Antibody variants against the cell division protein ZapA: contacts and predicted effects

A phenylalanine exposed in a short loop between two helices is the most distinctive feature of this site. Large greasy side chains like this one are usually buried, so a binder that covers it can hide it from water. The target is ZapA from Bacteroidota, and the binder is an antibody Fv with a heavy chain (HC) and a light chain (LC). Nothing here comes from the laboratory: the structures are computed, and each effect is called from how a structure prediction model rates the interface.

Target sequence: MEERSINVEVAGRAYPLTIHQAEEVNVRRAVDEINESMARFKAGFPLTDKQDLLAMAALEVTVRALNSNAARQEAEAAAALVEEIDRMLGDLRS

Starting design: VH: QVQLQESGPGLVAPSQSLSITCTVSGFSLIFYEDNWVRQPPGKGLEWLGMILTFGGTNYNSALKSRLSISKDNSKSQVFLKMNSLHTDDTARYYCARQTYEFKVYWGQGTTLTVSS VL: DIVLTQSPASLSASVGETVTITCRASGNINGRLAWYQQKQGKSPQLLVYYASNLADGVPSRFSGSGSGTQYSLKINSLQPDDFGSYYCQHANNKSVTFGGGTKLEIK

Backbone model:
Amino acid sequence: MEERSINVEVAGRAYPLTIHQAEEVNVRRAVDEINESMARFKAGFPLTDKQDLLAMAALEVTVRALNSNAARQEAEAAAALVEEIDRMLGDLRS
Amino acid sequence: QVQLQESGPGLVAPSQSLSITCTVSGFSLIFYEDNWVRQPPGKGLEWLGMILTFGGTNYNSALKSRLSISKDNSKSQVFLKMNSLHTDDTARYYCARQTYEFKVYWGQGTTLTVSS
Amino acid sequence: DIVLTQSPASLSASVGETVTITCRASGNINGRLAWYQQKQGKSPQLLVYYASNLADGVPSRFSGSGSGTQYSLKINSLQPDDFGSYYCQHANNKSVTFGGGTKLEIK
């Protein structure tokens, strides 16, 4: 498993990271989402400082992740139920 | 439906203090800023100050020594206090709530007359 | 502190005309300029944010433009409902500032 050194910029500050190569896409995407969220909040709240903007971005991103996780769990439960029904119908035909 | 309503004393003597309450209803977002703006009769809008989502405040530098803005999130209320009133403080006082999506909700305003 | 200078202070125009109101900032504000409309006896309402974006529900005959220190609000095909006062507004990391206003009167 190959490690890579990258630099990312969050809230205007550079952070050197050593990461597994397989994680780079998601790390860069996470950095982008944080900065985009901060930029949206800064656009609407120009007097809010960077610490509070980062707190807003963290809450927004984390709530979205928790909501997406809940939706995935519901979809997986529904898919499992559909597979059980299909199996039951197949048994009746046999 | 988002509604803001200012409530204040109407008439106050010079040198006294003003307290105005803005009560907000129908608002469901967790991030917002609340501003106080006044308008003397026949004149333009003047920003007084604001309270940020997390409680920080900013004030018009010309009025800062006389202003205090606070809020009580449990009552959905924002408060303006202004000390040492002058007749020049006669105006309509508005509260306004801004979201990061560039929606701004205004109260109807409440009139303050400062008269000896 | 940024100072916003609006011109003209007042303006008369007929229904159907096109008018332009200007706002000059005392320093570069990088497009962080809003326009508000205030009809007589009513609260202000947001028209334009970030110089050129129309707020929800604002008719397309309104348009904002400008950059740096010079900004404009244009109203095409004036309607009777457009009568009132217009204010530009800027916010930076310390304060919010309104322009002095432009009163638009219908002839």
């Amino acid at each position: 498993m190959e490690e890579r050194s990258i630099n990312v910029e969050v809230a205007g500050r550079a952070y050197p990271l050593t990461i597994h190569q397989a994680e780079e896409v998601n790390v860069r995407r996470a950095v982008d989402e944080i900065n985009e969220s901060m930029a949206r909040f800064k656009a609407g709240f120009p007097l809010t400082d960077k610490q509070d903007l980062l707190a807003m971005a963290a809450l927004e991103v984390t709530v979205r992740a928790l909501n997406s996780n809940a939706a995935r769990q519901e979809a997986e439960a529904a898919a499992a139920l559909v597979e059980e029904i299909d199996r039951m119908l197949g048994d009746l035909r046999s | 439906q988002v509604q803001l309503q200012e409530s204040g004393p109407g008439l106050v003597a010079p040198s006294q203090s003003l307290s105005i309450t803005c009560t907000v209803s129908g608002f469901s977002l967790i991030f917002y800023e609340d501003n106080w703006v006044r308008q003397p009769p026949g004149k333009g809008l003047e920003w007084l100050g604001m309270i940020l989502t997390f409680g920080g405040t900013n004030y018009n530098s010309a009025l800062k020594s006389r202003l205090s803005i606070s809020k009580d999130n449990s009552k959905s209320q924002v408060f303006l206090k202004m000390n040492s009133l002058h007749t020049d403080d006669t105006a309509r006082y508005y509260c306004a709530r801004q979201t990061y999506e560039f929606k701004v909700y205004w109260g109807q305003g409440t009139t303050l007359t400062v008269s000896s | 502190d940024i100072v916003l200078t609006q011109s003209p202070a007042s303006l008369s125009a007929s229904v159907g005309e096109t008018v332009t109101i200007t706002c000059r900032a005392s320093g570069n504000i990088n497009g962080r300029l809003a326009w508000y409309q205030q009809k007589q006896g009513k609260s202000p309402q947001l028209l334009v944010y970030y110089a050129s974006n129309l707020a929800d529900g604002v008719p397309s005959r309104f348009s904002g433009s400008g950059s740096g220190t010079q900004y404009s609000l244009k109203i095409n095909s004036l309607q009777p409902d457009d009568f009132g006062s217009y204010y530009c507004q800027h916010a930076n990391n310390k304060s919010v500032t309104f322009g002095g206003g432009t009163k638009l009167e219908i002839k």

Residues are numbered sequentially along each chain. The loop phenylalanine is the target's Phe45, followed by Pro46, Leu47 and Thr48. One helix brings Phe41, Lys42, Ala43 and Gly44 to the site; the next brings Asp52, Ala55, Met56 and Leu59. In the starting design, HC Phe31 and Tyr100 cover Phe41 and Phe45, HC Glu33 hydrogen-bonds to Thr48, and HC Met50, Leu52 and Asn58 lie against Leu47. This design is the first running best.

1. The variant with asparagine in place of Tyr100 (HC) looks like a worse binder than the running best, by prediction. Tyr100 sits in CDR-H3, with its ring against the target's Phe41 and Phe45. The model does not place Asn100 reliably, so no new contacts can be read. A likely cost in this setting is the loss of a large aromatic surface to a small polar group. The starting design remains the running best.

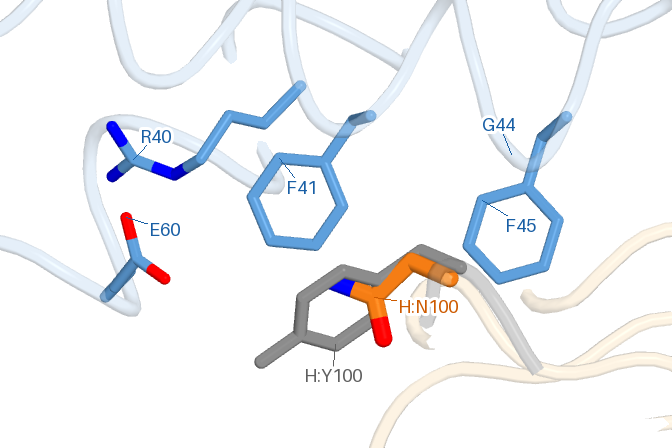
Asparagine in place of Tyr100 (HC), with the old side chain gray, the new one orange, and the target's Arg40, Phe41, Gly44, Phe45 and Glu60 blue. Only one of the repeated predictions is pictured each time, with dashes for its possible hydrogen bonds; the discussion ignores those that don't recur across predictions.

2. The variant with aspartate in place of Tyr100 (HC) shows reduced predicted binding to the target. The same ring contacts with Phe41 and Phe45 are at stake, and the position of Asp100 is again uncertain. Aspartate is small and also charged, and a charge probably sits poorly beside two phenylalanines. The running best does not change.

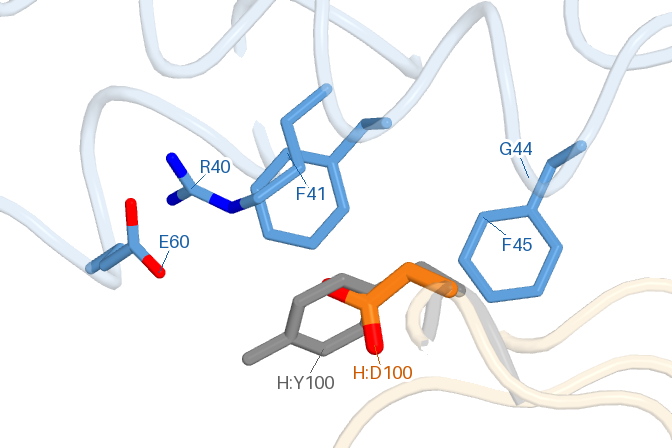
Aspartate in place of Tyr100 (HC), shown with the target's Arg40, Phe41, Gly44, Phe45 and Glu60.

3. Consider leucine in place of Phe54 (HC) together with glycine in place of Ser95 (LC), a pair predicted to worsen binding. Phe54, in CDR-H2, rests on the target's Asp52 and Met56, while Ser95, in CDR-L3, only grazes Leu47. Neither new residue is modelled with confidence. Leucine is greasy but lacks the flat ring, which may matter against Met56, though the pair cannot be separated. Neither edit is kept.

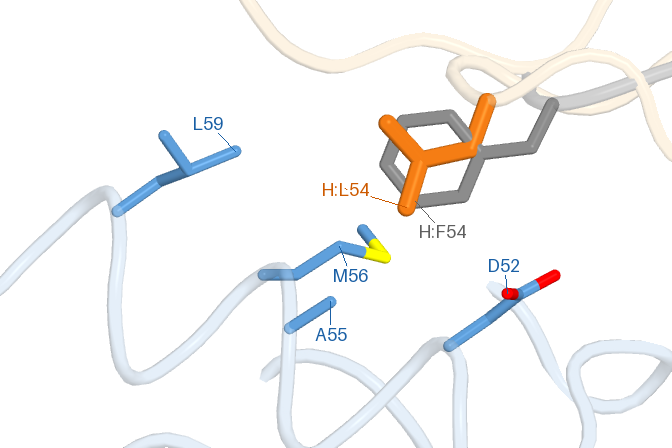
Leucine in place of Phe54 (HC), shown with the target's Asp52, Ala55, Met56 and Leu59.

4. The sequence containing phenylalanine in place of Leu52 (HC) and valine in place of Asn93 (LC) is predicted to bind the target much more loosely. Leu52, in CDR-H2, lies against the target's Leu47; Asn93, in CDR-L3, lightly touches Lys42, Pro46 and Leu47. Both replacements lack a dependable position. The bulkier ring may not fit at 52, and valine gives up polarity near a lysine; either could be responsible. The starting design stays in place.

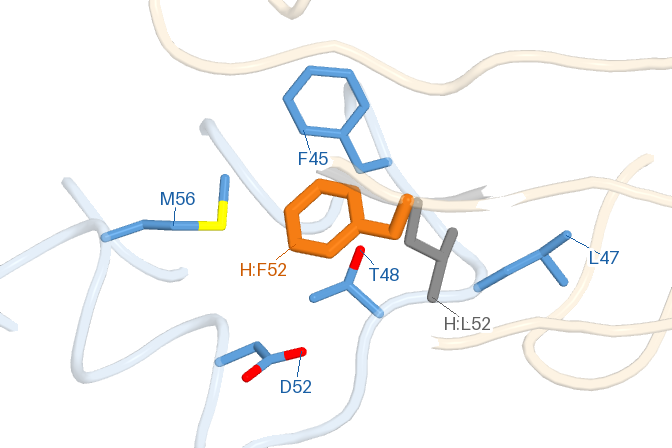
Phenylalanine in place of Leu52 (HC), shown with the target's Phe45, Leu47, Thr48, Asp52 and Met56.

5. Note on tyrosine in place of Phe54 (HC): it is predicted to weaken affinity for the target, and by a large margin. The original ring rests on the target's Asp52 and Met56. Tyrosine keeps the ring and adds only a hydroxyl, yet its placement is not reliable. The added polar group may be poorly accommodated here, but the contacts cannot confirm it. The edit is dropped.

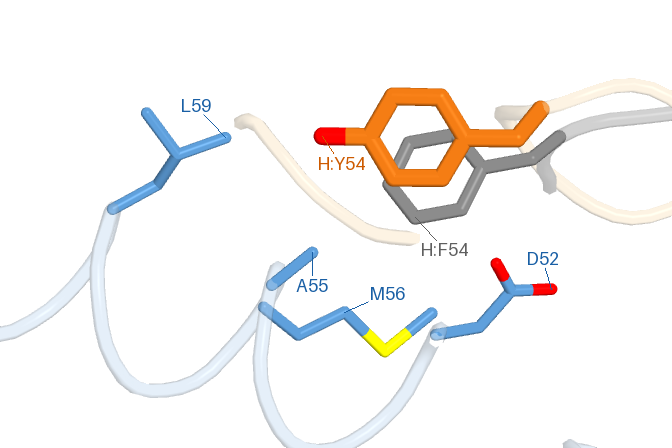
Tyrosine in place of Phe54 (HC), shown with the target's Asp52, Ala55, Met56 and Leu59.

6. The variant with asparagine in place of Tyr32 (HC) and isoleucine in place of Asn93 (LC) looks like a far worse binder than the running best in the computed comparison. Tyr32, in CDR-H1, makes slight contact with the target's Phe45, and Asn93 makes similarly light contact with Lys42, Pro46 and Leu47. No firm position emerges for either new residue. One edit removes an aromatic ring near Phe45 and the other removes a polar group near Lys42, so the blame cannot be divided. The running best stands.

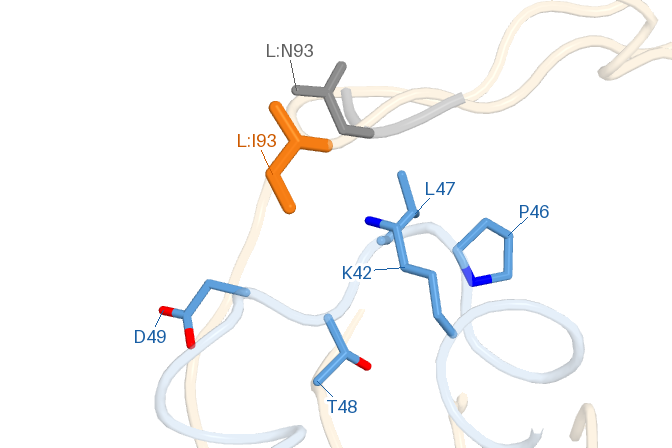
Isoleucine in place of Asn93 (LC), shown with the target's Lys42, Pro46, Leu47, Thr48 and Asp49.

7. The variant with tryptophan in place of Phe102 (HC) and arginine in place of Tyr50 (LC) shows reduced predicted binding to the target. Phe102, in CDR-H3, covers the target's Ala43 and Gly44; Tyr50, in CDR-L2, brushes Ala43. The new side chains are not placed with certainty. Tryptophan may be too large for this spot, and arginine brings a positive charge close to Lys42, but the pair hides which matters. Neither edit is carried forward.

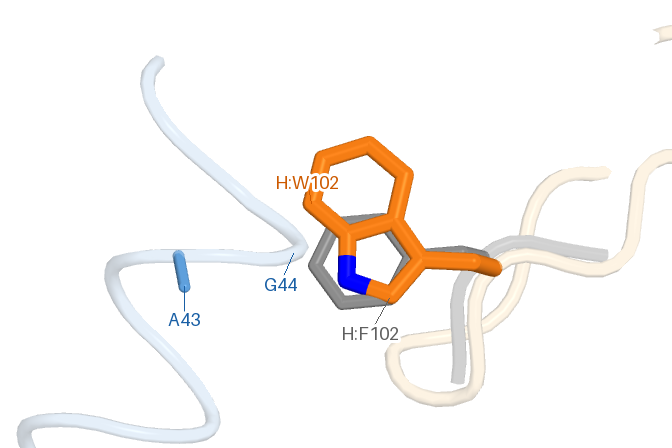
Tryptophan in place of Phe102 (HC), shown with the target's Ala43 and Gly44.

8. Consider valine in place of Phe31 (HC) with leucine in place of Asn93 (LC), a pair predicted to worsen binding greatly. Phe31, in CDR-H1, touches four greasy target residues: Phe41, Phe45, Met56 and Leu59. Valine is too small to cover the same area, which is a plausible reason for the loss. Leucine at LC 93 also removes polarity near Lys42, so its share is unknown, and the model settles neither residue. The starting design is retained.

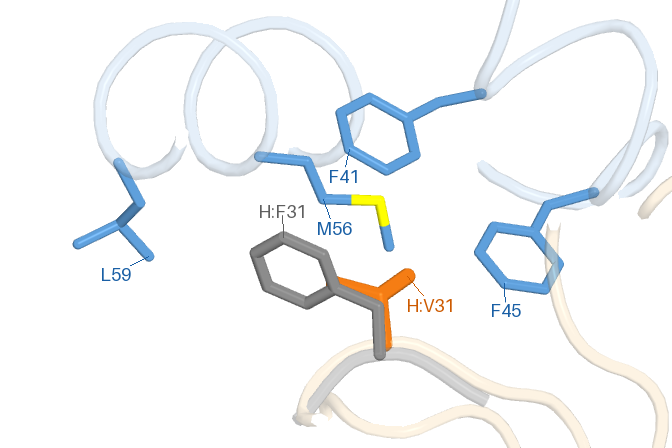
Valine in place of Phe31 (HC), the variant laid onto the earlier design's pose, with the target's Phe41, Phe45, Met56 and Leu59.

9. The sequence containing serine in place of Phe31 (HC) and leucine in place of Glu33 (HC) is predicted to bind the target far more loosely. Phe31 covers the greasy patch just described, while Glu33 touches Phe45 and hydrogen-bonds to Thr48. Serine is small and polar, and leucine cannot form that hydrogen bond, so both changes could plausibly hurt. Neither new side chain has a trustworthy pose. The running best is unaltered.

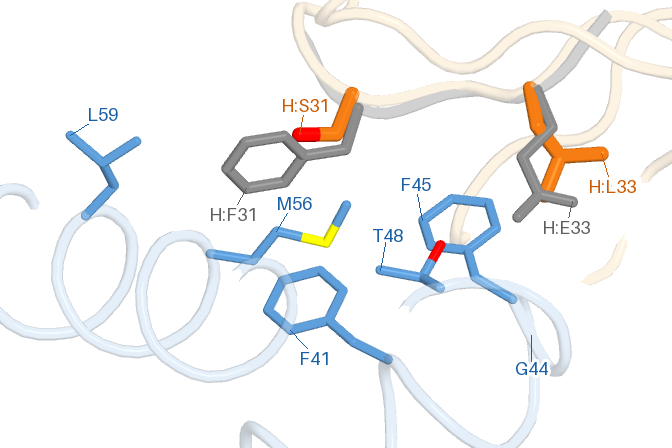
Serine in place of Phe31 and leucine in place of Glu33 (both HC), the variant laid onto the earlier design's pose, with the target's Phe41, Gly44, Phe45, Thr48, Met56 and Leu59.

10. Note on phenylalanine in place of Tyr100 (HC) with isoleucine in place of Phe102 (HC): the pair is predicted to weaken affinity for the target. Tyr100 meets the target's Phe41 and Phe45, and Phe102 meets Ala43 and Gly44. Phe100 keeps a ring, whereas Ile102 loses one, so the second edit is a reasonable suspect, though not an isolated one. Neither side chain is placed confidently. Both edits are set aside.

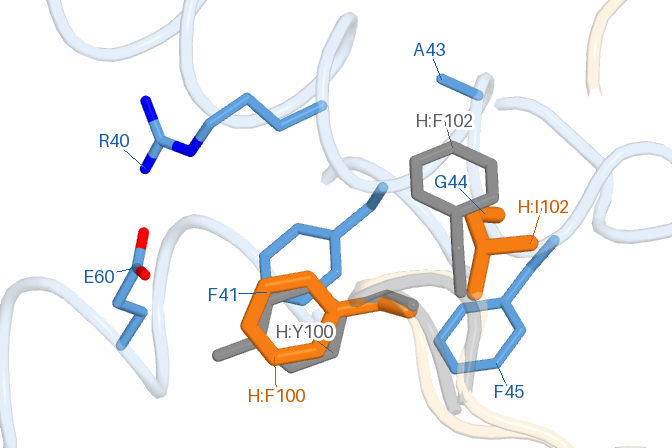
Phenylalanine in place of Tyr100 and isoleucine in place of Phe102 (both HC), shown with the target's Arg40, Phe41, Ala43, Gly44, Phe45 and Glu60.

11. The variant with threonine in place of Leu52 (HC) looks like neither a better nor a worse binder than the running best, as predicted. Leu52 touches the target's Leu47; Thr52 touches Thr48 instead. HC Glu33 gains contact with Leu47 and hydrogen bonds to the backbone of Leu47 and Thr48, while HC Thr53 loses Met56. These gains and losses may roughly cancel. The edit is not adopted.

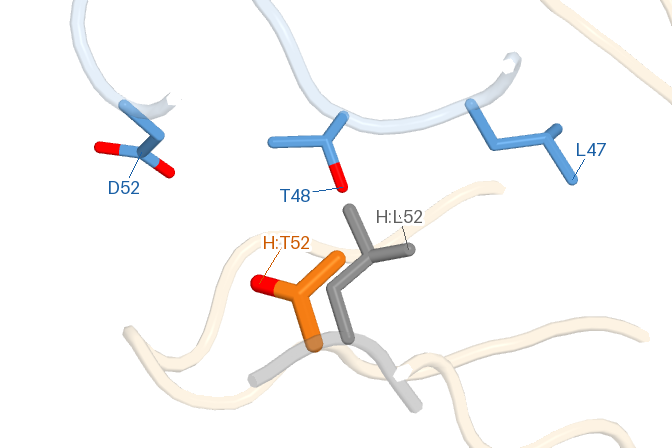
Threonine in place of Leu52 (HC), shown with the target's Leu47, Thr48 and Asp52.

12. The variant with asparagine in place of Leu52 (HC) and alanine in place of Thr53 (HC) shows improved predicted binding to the target. Leu52 gives up its contact with Leu47, and Asn52 hydrogen-bonds to the target's Thr48 and Asp52. Ala53 has no steady contact, where Thr53 touched Met56. Glu33 again gains contact with Leu47 and hydrogen bonds to the backbone of Leu47 and Thr48. A polar side chain facing polar partners plausibly helps, though the share of Ala53 is unknown. Both edits are carried forward in the new running best.

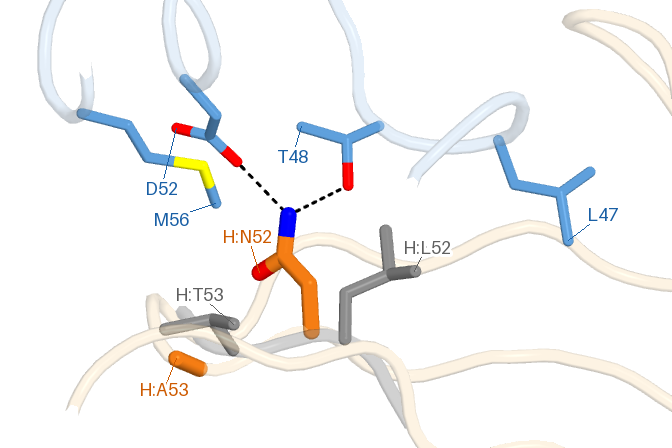
Asparagine in place of Leu52 and alanine in place of Thr53 (both HC), shown with the target's Leu47, Thr48, Asp52 and Met56.

13. Consider glutamine in place of Asn58 (HC) with asparagine in place of Tyr100 (HC), a pair predicted to improve binding. Asn58, in CDR-H2, hydrogen-bonds to the backbone of the target's Leu47; the longer Gln58 keeps that bond and also covers the Leu47 side chain. Asn100 retains contact with Phe45 but loses Phe41, and LC Tyr50 gains a hydrogen bond to the backbone of Ala43. Asn100 alone was predicted to be worse in the starting design, so Gln58 or the altered background may compensate. Both edits join the running best.

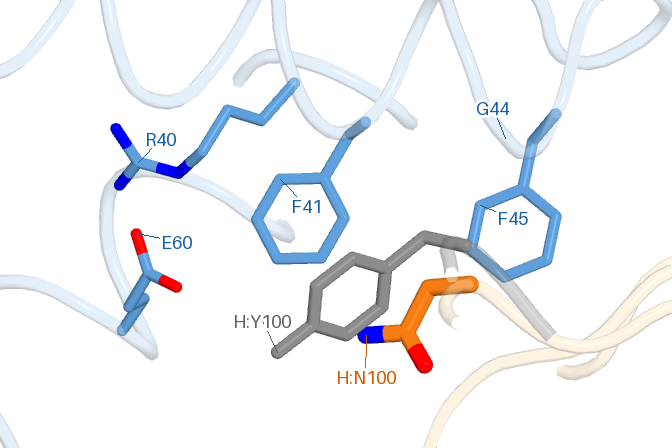
Asparagine in place of Tyr100 (HC), shown with the target's Arg40, Phe41, Gly44, Phe45 and Glu60.

14. The sequence containing tyrosine in place of Glu33 (HC) and valine in place of Thr99 (HC) is predicted to bind the target far more loosely. Glu33 now touches Phe45 and Leu47 and hydrogen-bonds to Thr48 and to the backbone of Leu47 and Thr48. Thr99, in CDR-H3, only skims Gly44 and Phe45. Tyrosine lacks glutamate's charge and compact shape, which may cost that network, but the edits are not separated and neither pose is secure. The running best holds.

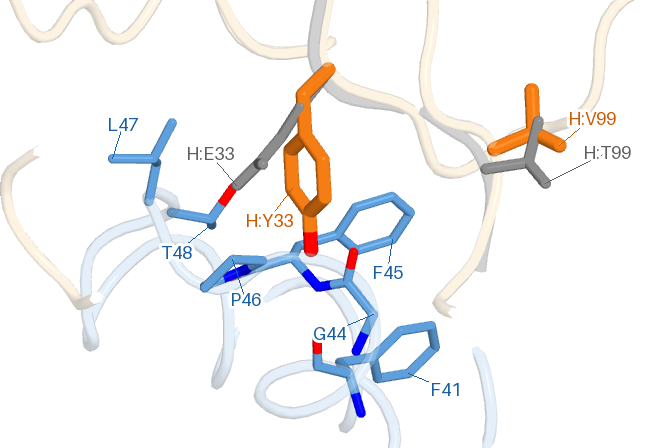
Tyrosine in place of Glu33 and valine in place of Thr99 (both HC), the variant laid onto the earlier design's pose, with the target's Phe41, Gly44, Phe45, Pro46, Leu47 and Thr48.

15. Note on tyrosine in place of Asn92 (LC): it is predicted to improve affinity for the target. Asn92, in CDR-L3, has only faint contact with Pro46 and Leu47, whereas Tyr92 lies against the target's Lys42. Its neighbour LC Asn93 gains a hydrogen bond to Lys42 and a backbone-to-backbone one with Pro46; LC Tyr50 loses its hydrogen bond to the Ala43 backbone. A large aromatic side chain probably covers the lysine better than asparagine can. As a single edit, it earns the credit itself and enters the running best.

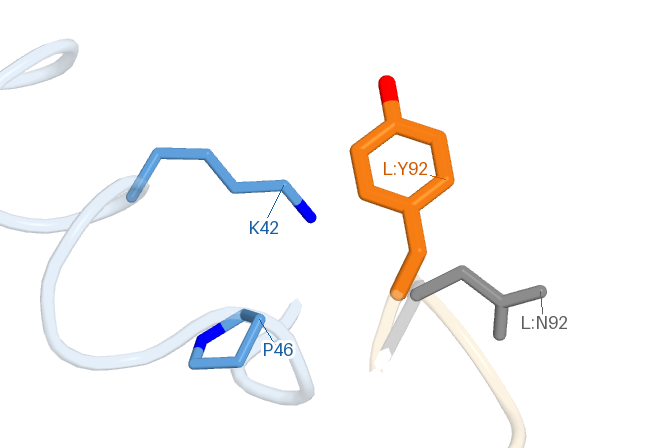
Tyrosine in place of Asn92 (LC), shown with the target's Lys42 and Pro46.

16. The variant with tyrosine in place of Phe31 (HC) looks like neither a better nor a worse binder than the running best, by prediction. Both rings touch the target's Phe41, Phe45, Met56 and Leu59. The shared ring likely does the work, with the extra hydroxyl adding nothing visible. Phe31 is kept.

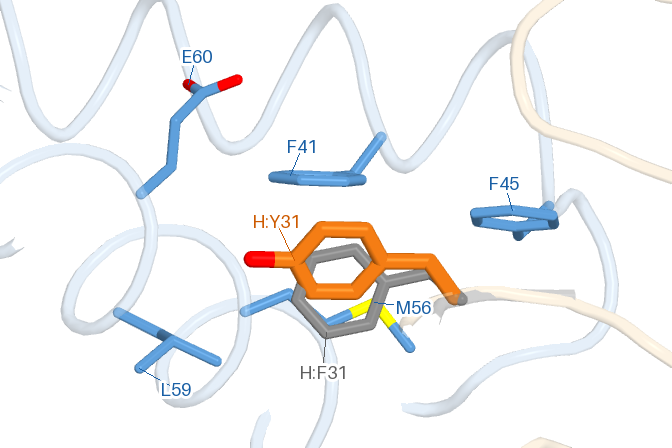
Tyrosine in place of Phe31 (HC), shown with the target's Phe41, Phe45, Met56, Leu59 and Glu60.

17. The variant with tyrosine in place of Arg32 (LC) shows reduced predicted binding to the target. Arg32, in CDR-L1, has no steady contact with the target, and Tyr32 gains only a faint one with Lys42. The contacts do not explain the decline. The edit is not kept.

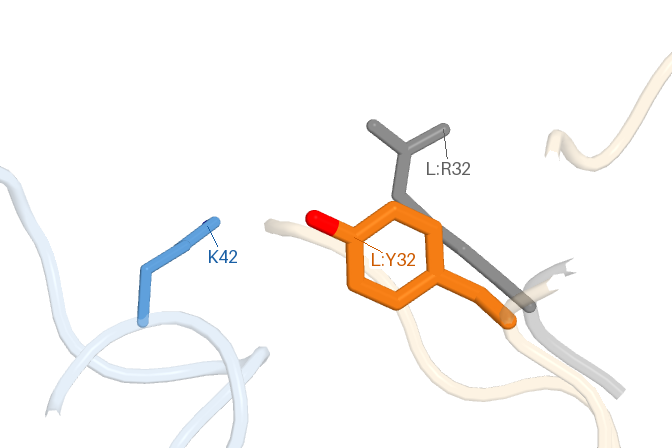
Tyrosine in place of Arg32 (LC), shown with the target's Lys42.

The overall best is therefore the variant from paragraph 15. It carries Asn52, Ala53, Gln58 and Asn100 in HC and Tyr92 in LC, and is predicted to bind far better than the starting design, with moderate confidence in its modelled interface.

Final design: VH: QVQLQESGPGLVAPSQSLSITCTVSGFSLIFYEDNWVRQPPGKGLEWLGMINAFGGTQYNSALKSRLSISKDNSKSQVFLKMNSLHTDDTARYYCARQTNEFKVYWGQGTTLTVSS VL: DIVLTQSPASLSASVGETVTITCRASGNINGRLAWYQQKQGKSPQLLVYYASNLADGVPSRFSGSGSGTQYSLKINSLQPDDFGSYYCQHAYNKSVTFGGGTKLEIK

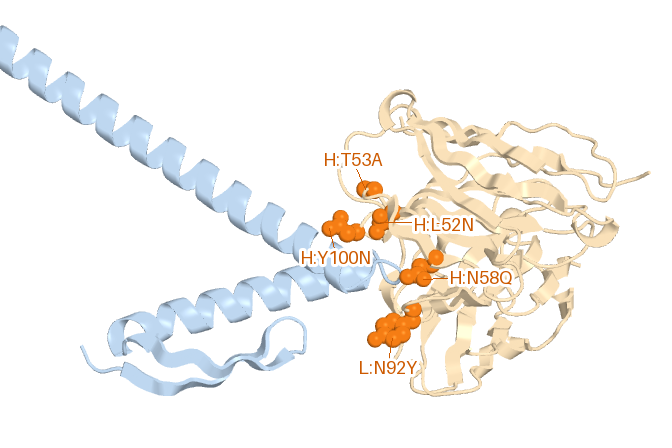
The whole final complex, with the target pale blue, the binder pale orange, and the side chains that differ from the start as orange spheres.

What this target wants from a binder, as far as the predictions favor, is an aromatic cover for its greasy patch and polar groups around the loop. At HC 31, a phenylalanine or tyrosine ring suits Phe41, Phe45, Met56 and Leu59; valine and serine appear only in much worse pairs. At HC 54, phenylalanine is favored over tyrosine, and leucine fares worse in a pair. Phenylalanine at HC 102 is also worth keeping over Ala43 and Gly44, although its replacements were never tested alone.

Around Leu47 and Thr48, the predictions favor glutamate at HC 33, whose replacements occur only in much worse pairs. Asparagine at HC 52 can reach Thr48 and Asp52, while threonine there is neutral; the benefit of asparagine is shared with Ala53. Glutamine at HC 58 adds cover for Leu47, but arrives together with Asn100. HC 100 depends on context: asparagine loses alone in the starting design yet belongs to a better pair later, and aspartate is best avoided on present evidence.

On the light chain, tyrosine at 92 has the clearest support, set against Lys42. Asparagine at 93 is a sensible partner, since valine, isoleucine and leucine there all occur in much worse pairs, though none is isolated. Arginine at 32 is better left alone, for reasons the contacts do not show.